Mutating an antibody Fv against 8-oxo-dGTP diphosphatase

The target is 8-oxo-dGTP diphosphatase from Actinomycetes: MPNQIIVAGAIIADCTLLVAQRDRPPELAGRWELPGGKVRAGETEPEALARELAEELGVEVAVGERLGGDIDLDSTATLRAYRVELIGGRPHPREHRALRWVTAAELHAVDWVPADRGWLAALADAL

The starting Fv has a heavy chain (HC) and a light chain (LC), each numbered sequentially: VH: QVQLVQSGAEVKKPGASVKVSCKAFGYTFTGRAIHWVRQAPGQGLEWVGWINPRTGATNYAQKFQGRVTMTRDTSISTAYMELSRLRSDDTAVYYCARYMISESRLDIWGQGTMVTVSS VL: DIQMTQSPSSVSASVGDRVTIACRASESIDENLNWYQQRPGKAPQLLIYAADTLQSGVPSRFSGSGSGTDFTLTINSLQPEDFATYYCQQDKSSKTTFGGGTKLEIK

Here is the predicted structure of the unmutated complex.
């Protein structure tokens, strides 16, 4: 089966990072993540990320460089984070339970979705 | 003290170009976008475009596409706006302003630069 | 592009009056609406962002309201320093736009 690429956005503004609280599935509900989603056939990774962030948050973004390393969820999916610039609109939690802007000092206190912890060093460096 | 300080007034002939500078003080220059907004005498505010000082990425109003170029020099915390093929209706005060991305607002404005285009 | 229409274009009022200025967007911008004050000969200054949130240092006599397409700025008990031109601005889009302005004159 083809490996699914899942893209995630590190939206950084004013020295803070936007984190999004999952509402589903039950085992992840209440935990925080970088928002994003699956890449569809025919999309580039930046195109998919911009589409997912528009759908999930109601914002216009510019997708920048990769941030941190790949995270393998299992033999079927790979997570990739990108630095993202917010260029239009204010984020709303259309699919998430809540949103929060966090500082570098707050990063490790966030109750992360476990896979996303692999990006903490890169996120701290970017803030 | 956070502030934006712009270059001095310019007088230009039609067909010439002008380059206005905007120097940032008191904050991390690459952390915030810079917008350019102009105001013709007796008229309202007109957005020209923005630049991301970290990446150099730009976005211009359709009206100025092809005539405006925004750049920056991060070593001196300075943004630039260059407008070419000047016309008399480009006579205006040109402002730079800092964009606070997480709060979605233009919170600090430069003092403005008067550009006069006359034959 | 999202067009912003302000009304009225000018208004005359006396110190102590209550004034309301309207701004309409050509499509929904949610709460992505900011208000600026510009005194004669000066650069604009931010008053209100996110439709209803006062910028630090702005007096409480200023308030904003609205969402979607229809927004208002209200000034309660006008002061002499409030006689200026007021602009709304949408930042829903990466190509931001301003309203045409409302000049508030003393009389």
């Amino acid at each position: 089966m083809p490996n699914q690429i899942i893209v995630a956005g590190a939206i950084i503004a004013d020295c803070t990072l936007l984190v999004a609280q999952r509402d589903r599935p039950p085992e992840l509900a209440g935990r925080w993540e970088l928002p994003g989603g699956k890449v569809r056939a025919g999309e580039t990774e930046p195109e998919a990320l911009a589409r997912e962030l528009a759908e999930e948050l109601g914002v216009e973004v510019a997708v920048g460089e990769r941030l941190g390393g790949d995270i393998d969820l299992d033999s079927t999916a790979t997570l990739r984070a990108y630095r993202v610039e917010l260029i239009g609109g204010r984020p709303h939690p259309r699919e998430h339970r809540a949103l929060r802007w966090v500082t570098a000092a707050e990063l490790h206190a966030v109750d992360w979705v476990p896979a996303d912890r692999g990006w903490l060093a890169a996120l701290a460096d970017a803030l | 003290q956070v502030q934006l300080v712009q270059s001095g007034a310019e007088v230009k002939k039609p067909g010439a170009s002008v380059k206005v500078s905007c120097k940032a003080f008191g904050y991390t220059f690459t952390g915030r976008a810079i917008h350019w907004v102009r105001q013709a005498p007796g008229q309202g505010l007109e957005w020209v475009g923005w630049i991301n000082p970290r990446t150099g990425a730009t976005n211009y109003a359709q009206k100025f596409q092809g005539r405006v170029t925004m750049t920056r020099d991060t070593s001196i915390s300075t943004a630039y706006m260059e407008l070419s093929r000047l016309r008399s209706d480009d006579t205006a005060v040109y402002y730079c302003a800092r964009y606070m991305i997480s709060e979605s607002r233009l919170d600090i404005w430069g003092q403005g630069t008067m550009v006069t285009v006359s034959s | 592009d999202i067009q912003m229409t302000q009304s009225p274009s000018s208004v005359s009022a006396s110190v102590g009056d209550r004034v309301t200025i309207a701004c309409r967007a050509s499509e929904s911008i949610d709460e992505n609406l900011n208000w600026y004050q510009q005194r004669p000969g000066k650069a604009p200054q931010l008053l209100i962002y996110a439709a209803d949130t006062l910028q630090s240092g702005v007096p409480s006599r200023f308030s904003g309201s609205g969402s979607g397409t229809d927004f208002t700025l209200t000034i309660n008990s006008l002061q002499p320093e409030d006689f200026a031109t007021y602009y709304c601005q949408q930042d829903k889009s990466s190509k931001t736009t301003f309203g045409g302005g409302t000049k508030l004159e003393i009389k």

All structures and outcomes described here are computational predictions, not measurements.

The first variant combines LC Asn34→Ile and LC Ser93→Pro. Asn34 hydrogen-bonds to target Arg90, while Ser93 only brushes target Glu60, Ile87 and Gly88. The variant scores far below the starting design. It cannot be placed reliably on the target, so its contacts are unknown. Isoleucine cannot make the side-chain hydrogen bond and proline may distort CDR-L3, so either could be responsible.

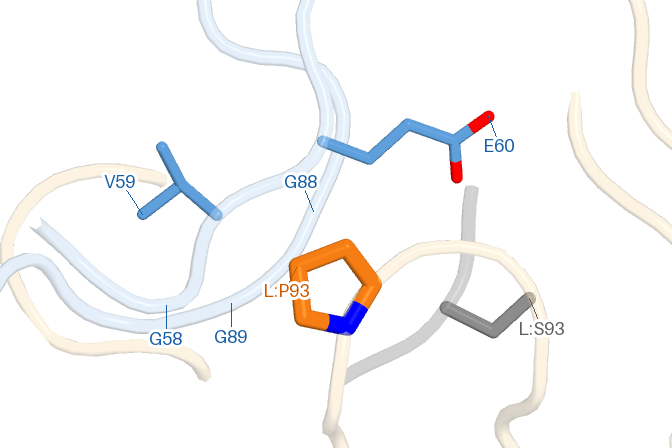
LC Ser93→Pro near target Glu60, Gly88 and Gly89, with the old side chain in gray, the new one in orange and target residues in blue. These views use one predicted model apiece and draw its polar contacts as dashes; some don't hold up in repeat predictions, and the text doesn't count them.

The next variant carries LC Glu31→Asp and LC Lys92→Ile. Glu31 hydrogen-bonds to target His92, and the backbone of Lys92 pairs with that of target Gly89. This variant is predicted to bind more weakly than the start. Both bonds survive, and Asp31 gains a salt bridge to target Arg90, while LC Asn32, Asn34 and Asp91 lose polar contacts with that arginine. The cost could lie in this rearrangement or in replacing the lysine with a branched, hydrophobic residue.

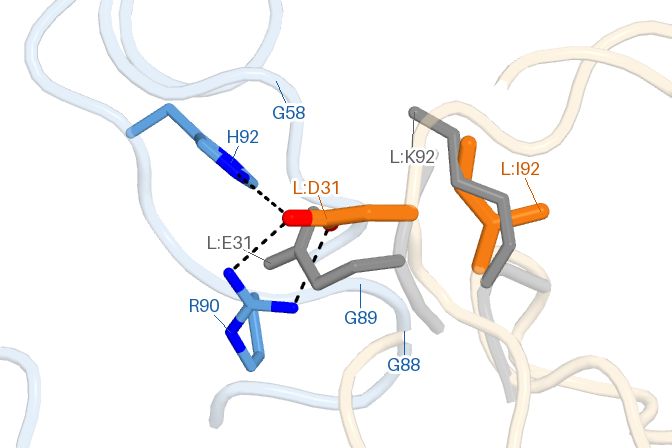
LC Glu31→Asp and LC Lys92→Ile with target Gly58, Gly89, Arg90 and His92.

HC Met100→Lys changes a CDR-H3 residue that grazes target Asp14. The variant ranks about level with the start, which remains the running best. Lysine also only grazes Asp14, forming no salt bridge despite its opposite charge. The same light-chain contacts with target Arg90 disappear here too, which suggests that their loss alone costs little.

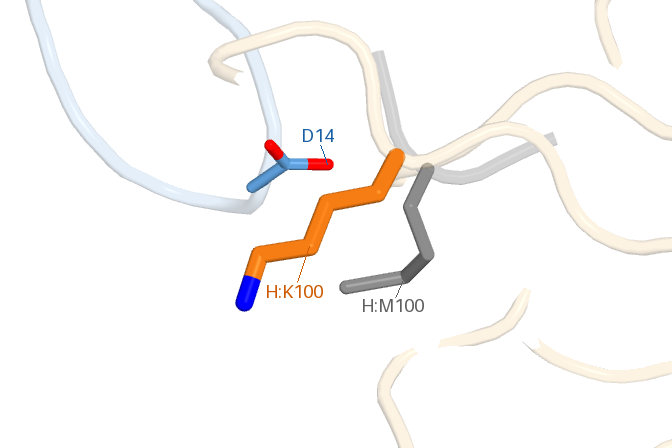
HC Met100→Lys beside target Asp14.

LC Tyr49→Ser and LC Asp91→Asn both alter neighbors of target Arg90. The framework tyrosine touches it lightly, whereas the aspartate forms a salt bridge to it, along with a backbone hydrogen bond to target Gly89. The result is a poorer predicted binder than the start. No dependable binding geometry emerges, and the removal of an aromatic ring cannot be separated from the removal of a charge.

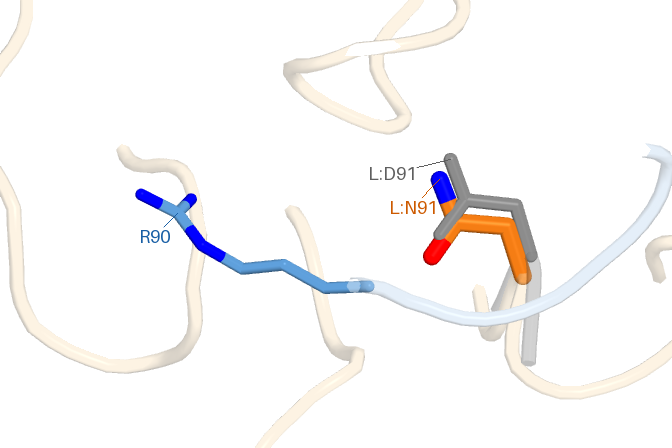
LC Asp91→Asn beside target Arg90.

HC Ser104→Thr is paired with LC Ser94→Arg. Ser104 rests against target Arg90 and bonds to it through the backbone. Ser94 lies against target Ile87 and hydrogen-bonds to target Glu60 through both backbone and side chain. The pair ranks far lower than the start, and its position on the target is uncertain. Arginine might seem a good partner for a glutamate, but it may be too long for a site that serine already spans. The threonine could also contribute.

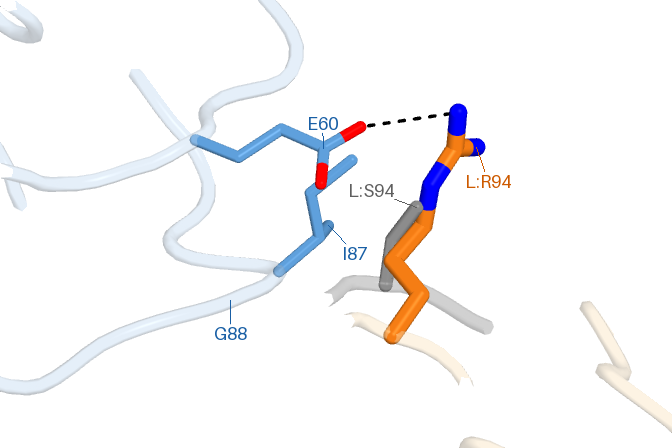
LC Ser94→Arg with target Glu60, Ile87 and Gly88.

LC Asn34→Glu and LC Ser94→Gly replace side chains that hydrogen-bond to target Arg90 and Glu60, respectively. The variant is predicted to bind worse than the start. Its modelled complex is too uncertain to show whether the glutamate reaches Arg90. Glycine has no hydroxyl to offer Glu60 and may loosen the loop, a plausible part of the loss.

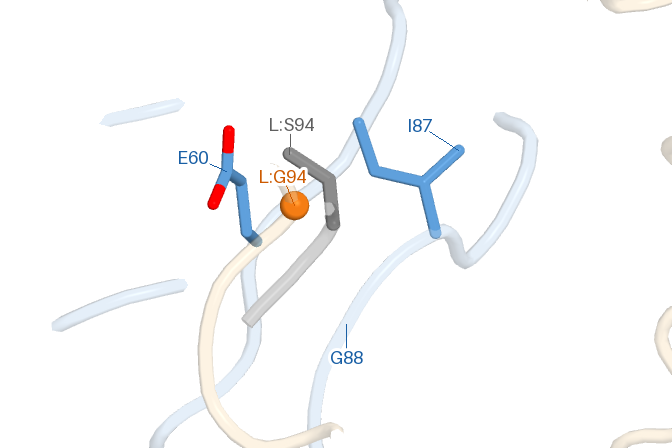
LC Ser94→Gly with target Glu60, Ile87 and Gly88.

Another variant joins HC Ile101→Trp to LC Ser94→Lys. Ile101 sits against target Ala13 and Leu86, and Ser94 is the partner of target Glu60. It scores far below the start and yields no trustworthy complex. Both mutations add bulk where the proteins already meet, so crowding at either site is a reasonable guess.

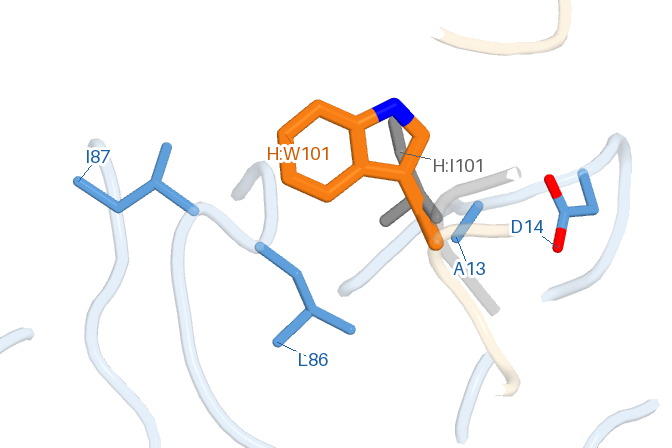
HC Ile101→Trp with target Ala13, Asp14, Leu86 and Ile87.

LC Asp30→Asn and LC Ala50→Arg come next. Asp30 has slight contact with target His92, and Ala50 lies against target Arg90. Predicted binding is far weaker than for the start. The structure is too doubtful to read, but an arginine placed beside Arg90 would be expected to bring both crowding and charge repulsion.

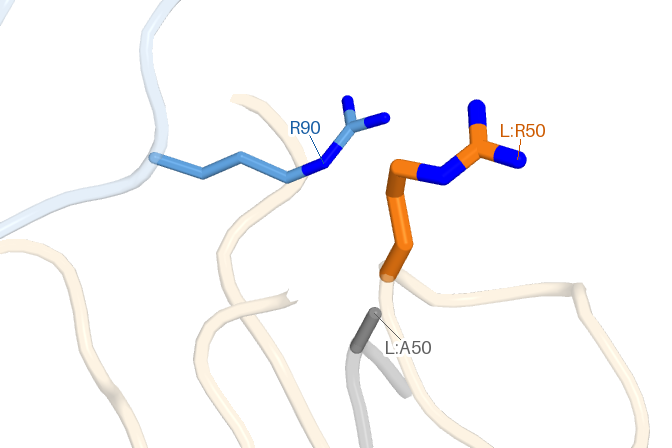
LC Ala50→Arg beside target Arg90.

LC Glu31→Asp now appears with LC Asp91→Ser. In the start, Glu31 hydrogen-bonds to target His92 and Asp91 forms a salt bridge with target Arg90. This variant scores far above the start and becomes the running best, so both mutations are carried forward.

Asp31 keeps the bond to His92 and takes over the salt bridge, while Ser91 retains the backbone bond to target Gly89. LC Asn32 and Asn34 give up hydrogen bonds to the Arg90 side chain. One reading is that the arginine is better served from LC position 31, leaving a small neutral residue preferable at 91. Neither mutation is tested alone, however, and Asp31 also occurs in a lower-ranking variant, so the credit belongs to the pair.

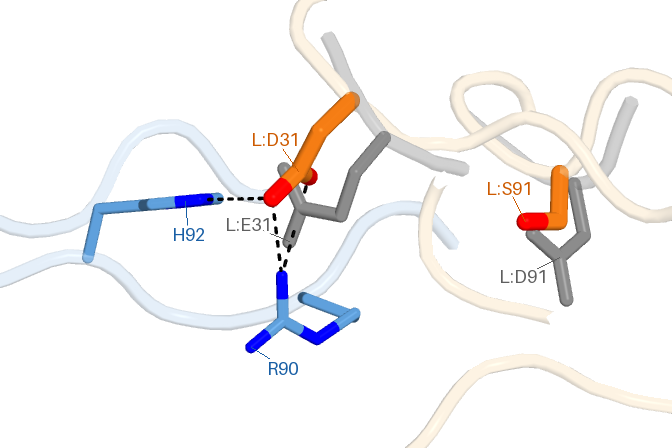
LC Glu31→Asp and LC Asp91→Ser with target Arg90 and His92.

On this background, HC Trp50→Tyr is combined with HC Glu103→Gly. Trp50 leans on target Ile87, and Glu103 has only marginal contact with target Arg90. The variant ranks lower than the running best. Tyrosine still meets Ile87, but glycine makes no lasting contact. HC Arg54 loses its salt bridge to target Glu85, and HC Ile101 and Ser102 lose backbone bonds to target Asp14. A smaller ring or a more flexible CDR-H3 may let the heavy chain shift.

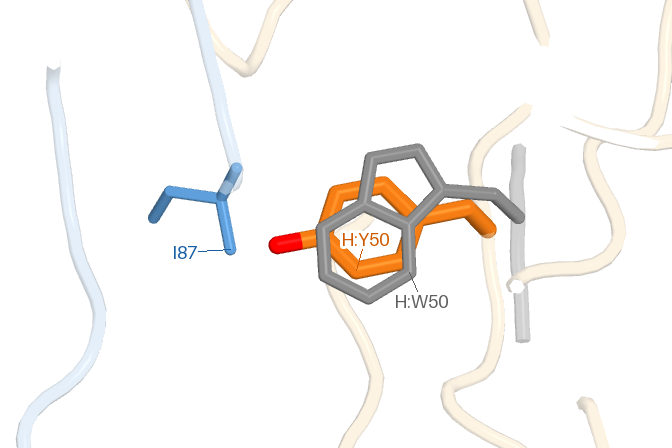
HC Trp50→Tyr beside target Ile87.

HC Met100→Ala shortens the side chain that skims target Asp14. Predicted binding is essentially unchanged, and the mutation is not kept. Alanine makes the same faint contact, which suggests that the methionine side chain contributes little.

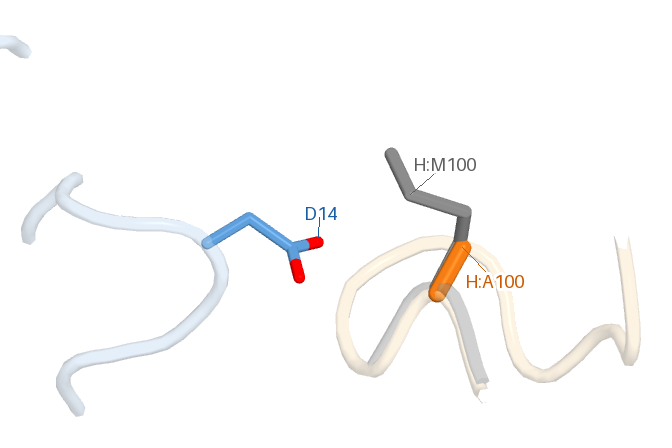
HC Met100→Ala beside target Asp14.

HC Ser104→Ile replaces a serine that, in the running best, hydrogen-bonds to the backbone of target Gly89. The variant is a poorer predicted binder. Isoleucine touches target Leu86, Gly89 and Arg90 but cannot make that bond, and HC Ile101 loses its backbone bond to target Asp14. The extra bulk may displace the loop, outweighing the wider contact.

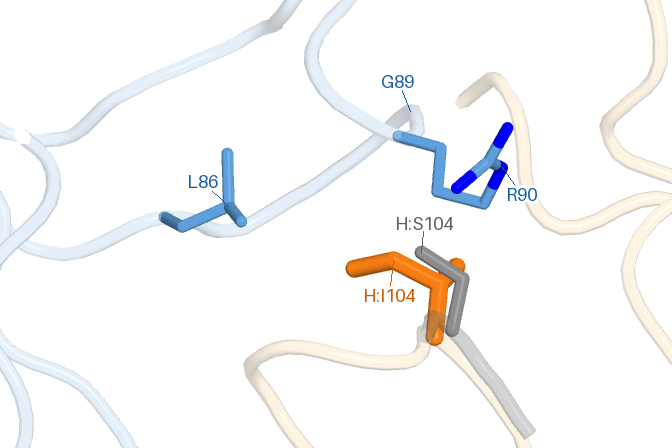
HC Ser104→Ile with target Leu86, Gly89 and Arg90.

HC Thr28→Ser is tried with LC Lys92→Asn. Thr28 rests on target Cys15. Lys92 hydrogen-bonds to the backbones of target Gly58 and Gly89, and lies near the like charge of target Arg94. The pair scores below the running best. Serine scarcely reaches Cys15, and asparagine keeps only the bond to Gly89. Relief from repulsion apparently fails to repay the lost contacts, though the share of each mutation is unknown.

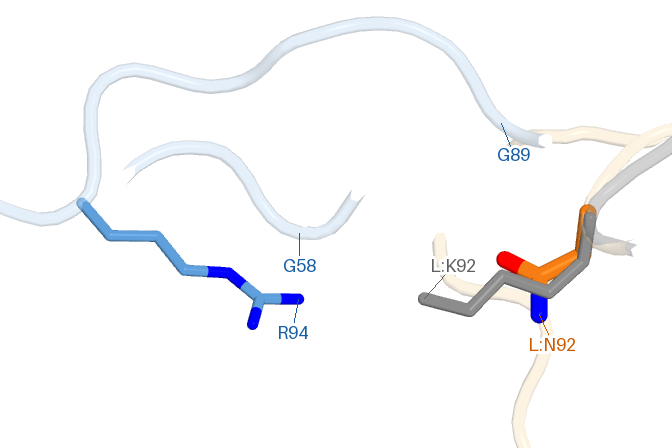
LC Lys92→Asn with target Gly58, Gly89 and Arg94.

HC Ile101→Ala trims a residue that contacts target Ala13 and Leu86 and makes a backbone bond to target Asp14. The variant is predicted to bind far more tightly and becomes the running best. Alanine only brushes those residues and target Gly89. Elsewhere, HC Ser104 settles against Gly89, and HC Asn52 loses a hydrogen bond to target Glu85. These contacts do not explain so large a gain, although a smaller side chain may let CDR-H3 sit with less strain.

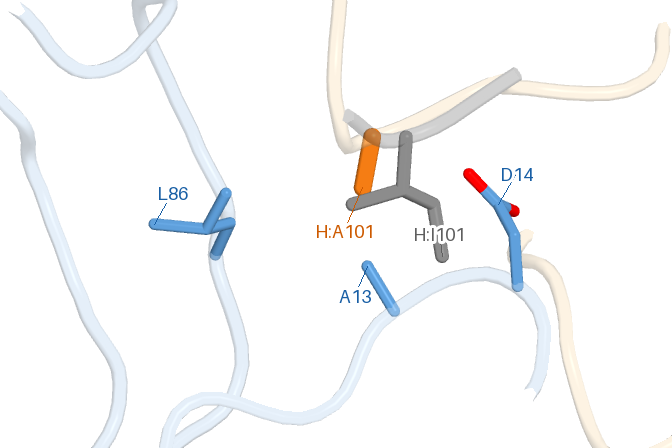
HC Ile101→Ala with target Ala13, Asp14 and Leu86.

HC Ser104→His changes the serine that now both touches target Gly89 and bonds to its backbone. It ranks lower than the running best. Histidine keeps the bond and spreads along the target from Leu86 to Arg90, but salt bridges are lost between HC Arg32 and target Asp14 and between HC Glu103 and target Arg90. Glu103 also comes near the like charge of Asp14. As with isoleucine, a larger residue here seems to gain contact at its neighbors' expense.

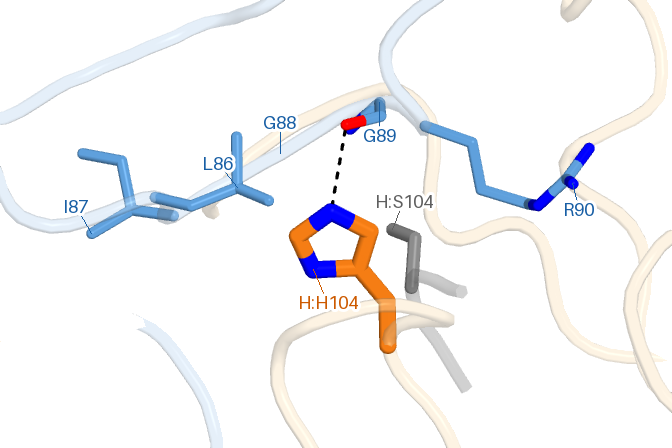
HC Ser104→His with target Leu86 through Arg90.

HC Arg32→Tyr is combined with HC Met100→Ala. Both original residues now lie against target Asp14, and the arginine forms a salt bridge with it. The variant is a better predicted binder and takes over as the running best.

Tyrosine rests against Asp14 without a salt bridge, and Ala100 hardly touches it. HC Thr28 regains contact with target Cys15, HC Asn52 its bond to target Glu85, and HC Ala101 the backbone bond to Asp14, while HC Ser104 loses its bond to target Gly89. Since Met100→Ala alone makes little difference, tyrosine is the likelier cause, perhaps by letting nearby loops settle. That inference relies on an earlier background, however.

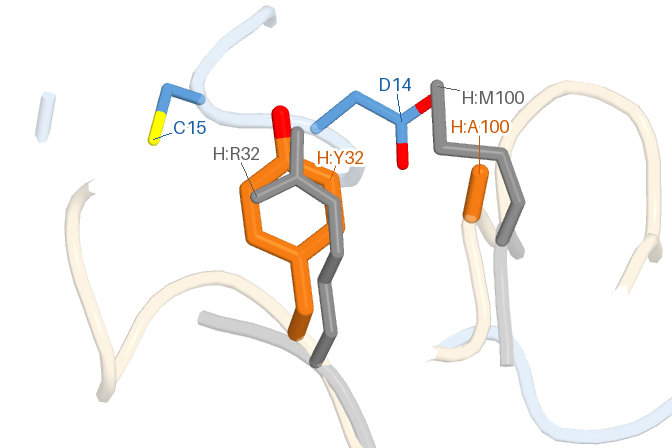
HC Arg32→Tyr and HC Met100→Ala with target Asp14 and Cys15.

HC Ser104→Gln is paired with LC Ser94→Leu. Ser104 lies against target Gly89, while Ser94 still bonds to target Glu60 and touches target Ile87. The variant scores far below the running best. Glutamine contacts target Gly88, Gly89 and Arg90 and bonds to the Gly89 backbone. Leucine keeps the Ile87 contact but loses the bonds to Glu60. That loss and the added bulk at HC position 104 are both plausible causes.

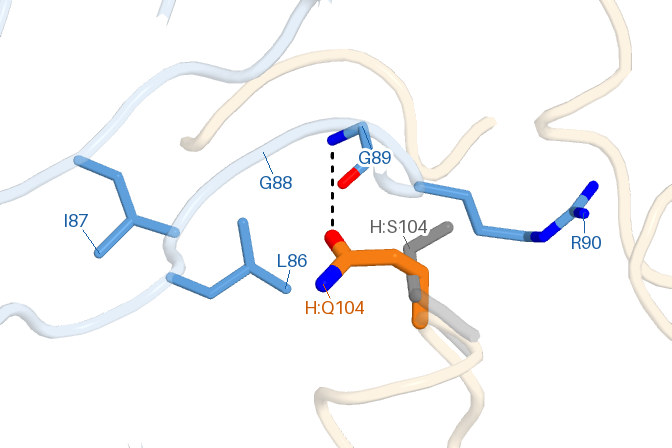
HC Ser104→Gln with target Leu86 through Arg90.

The best design overall carries HC Arg32→Tyr, Met100→Ala and Ile101→Ala with LC Glu31→Asp and Asp91→Ser. It ranks far higher than the start, and its interface is predicted with confidence.

Its sequence is: VH: QVQLVQSGAEVKKPGASVKVSCKAFGYTFTGYAIHWVRQAPGQGLEWVGWINPRTGATNYAQKFQGRVTMTRDTSISTAYMELSRLRSDDTAVYYCARYAASESRLDIWGQGTMVTVSS VL: DIQMTQSPSSVSASVGDRVTIACRASESIDDNLNWYQQRPGKAPQLLIYAADTLQSGVPSRFSGSGSGTDFTLTINSLQPEDFATYYCQQSKSSKTTFGGGTKLEIK

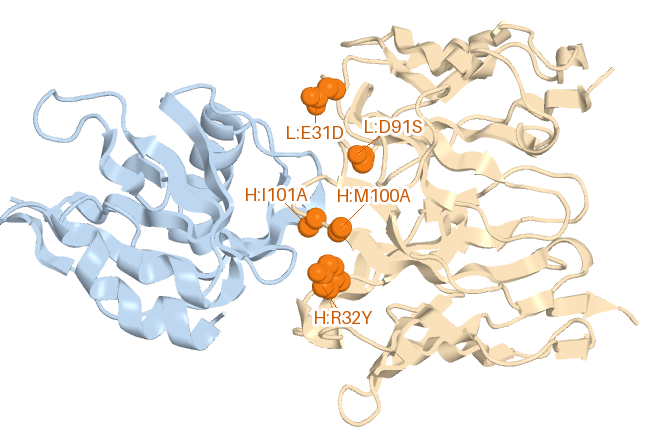
The final complex, with the target in pale blue, the binder in pale orange and side chains that differ from the start as orange spheres.

The predictions favor a light chain that holds the target loop from Gly89 to Arg94 with short, polar residues. LC Asp31 engages target Arg90 and His92, LC Asp30 pairs with target Arg94, and LC Asn32, Ser91 and Lys92 bond to the loop's backbone. Aspartate at LC 31 is favored together with serine at LC 91, with the small LC Ala50 leaving room for Arg90. LC Ser94 supplies a compact hydrogen-bond partner for target Glu60. Every variant replacing it or LC Lys92 ranks lower, though each carries a second mutation.

In the heavy chain, the predictions favor small CDR-H3 residues facing target Leu86 and Gly89, namely alanine at 101 and serine at 104. Between them, HC Ser102 bonds to target Asp14 and HC Glu103 pairs with target Arg90. Aromatic HC Tyr32 and Trp50 cover target Asp14 and Ile87, HC Arg54 meets acidic target Glu65 and Glu85, and HC position 100 tolerates varied side chains. The changes to avoid, on these predictions, are added bulk at HC 101 or 104, loss of the serine at LC 94 and, more tentatively, a positive charge beside target Arg90.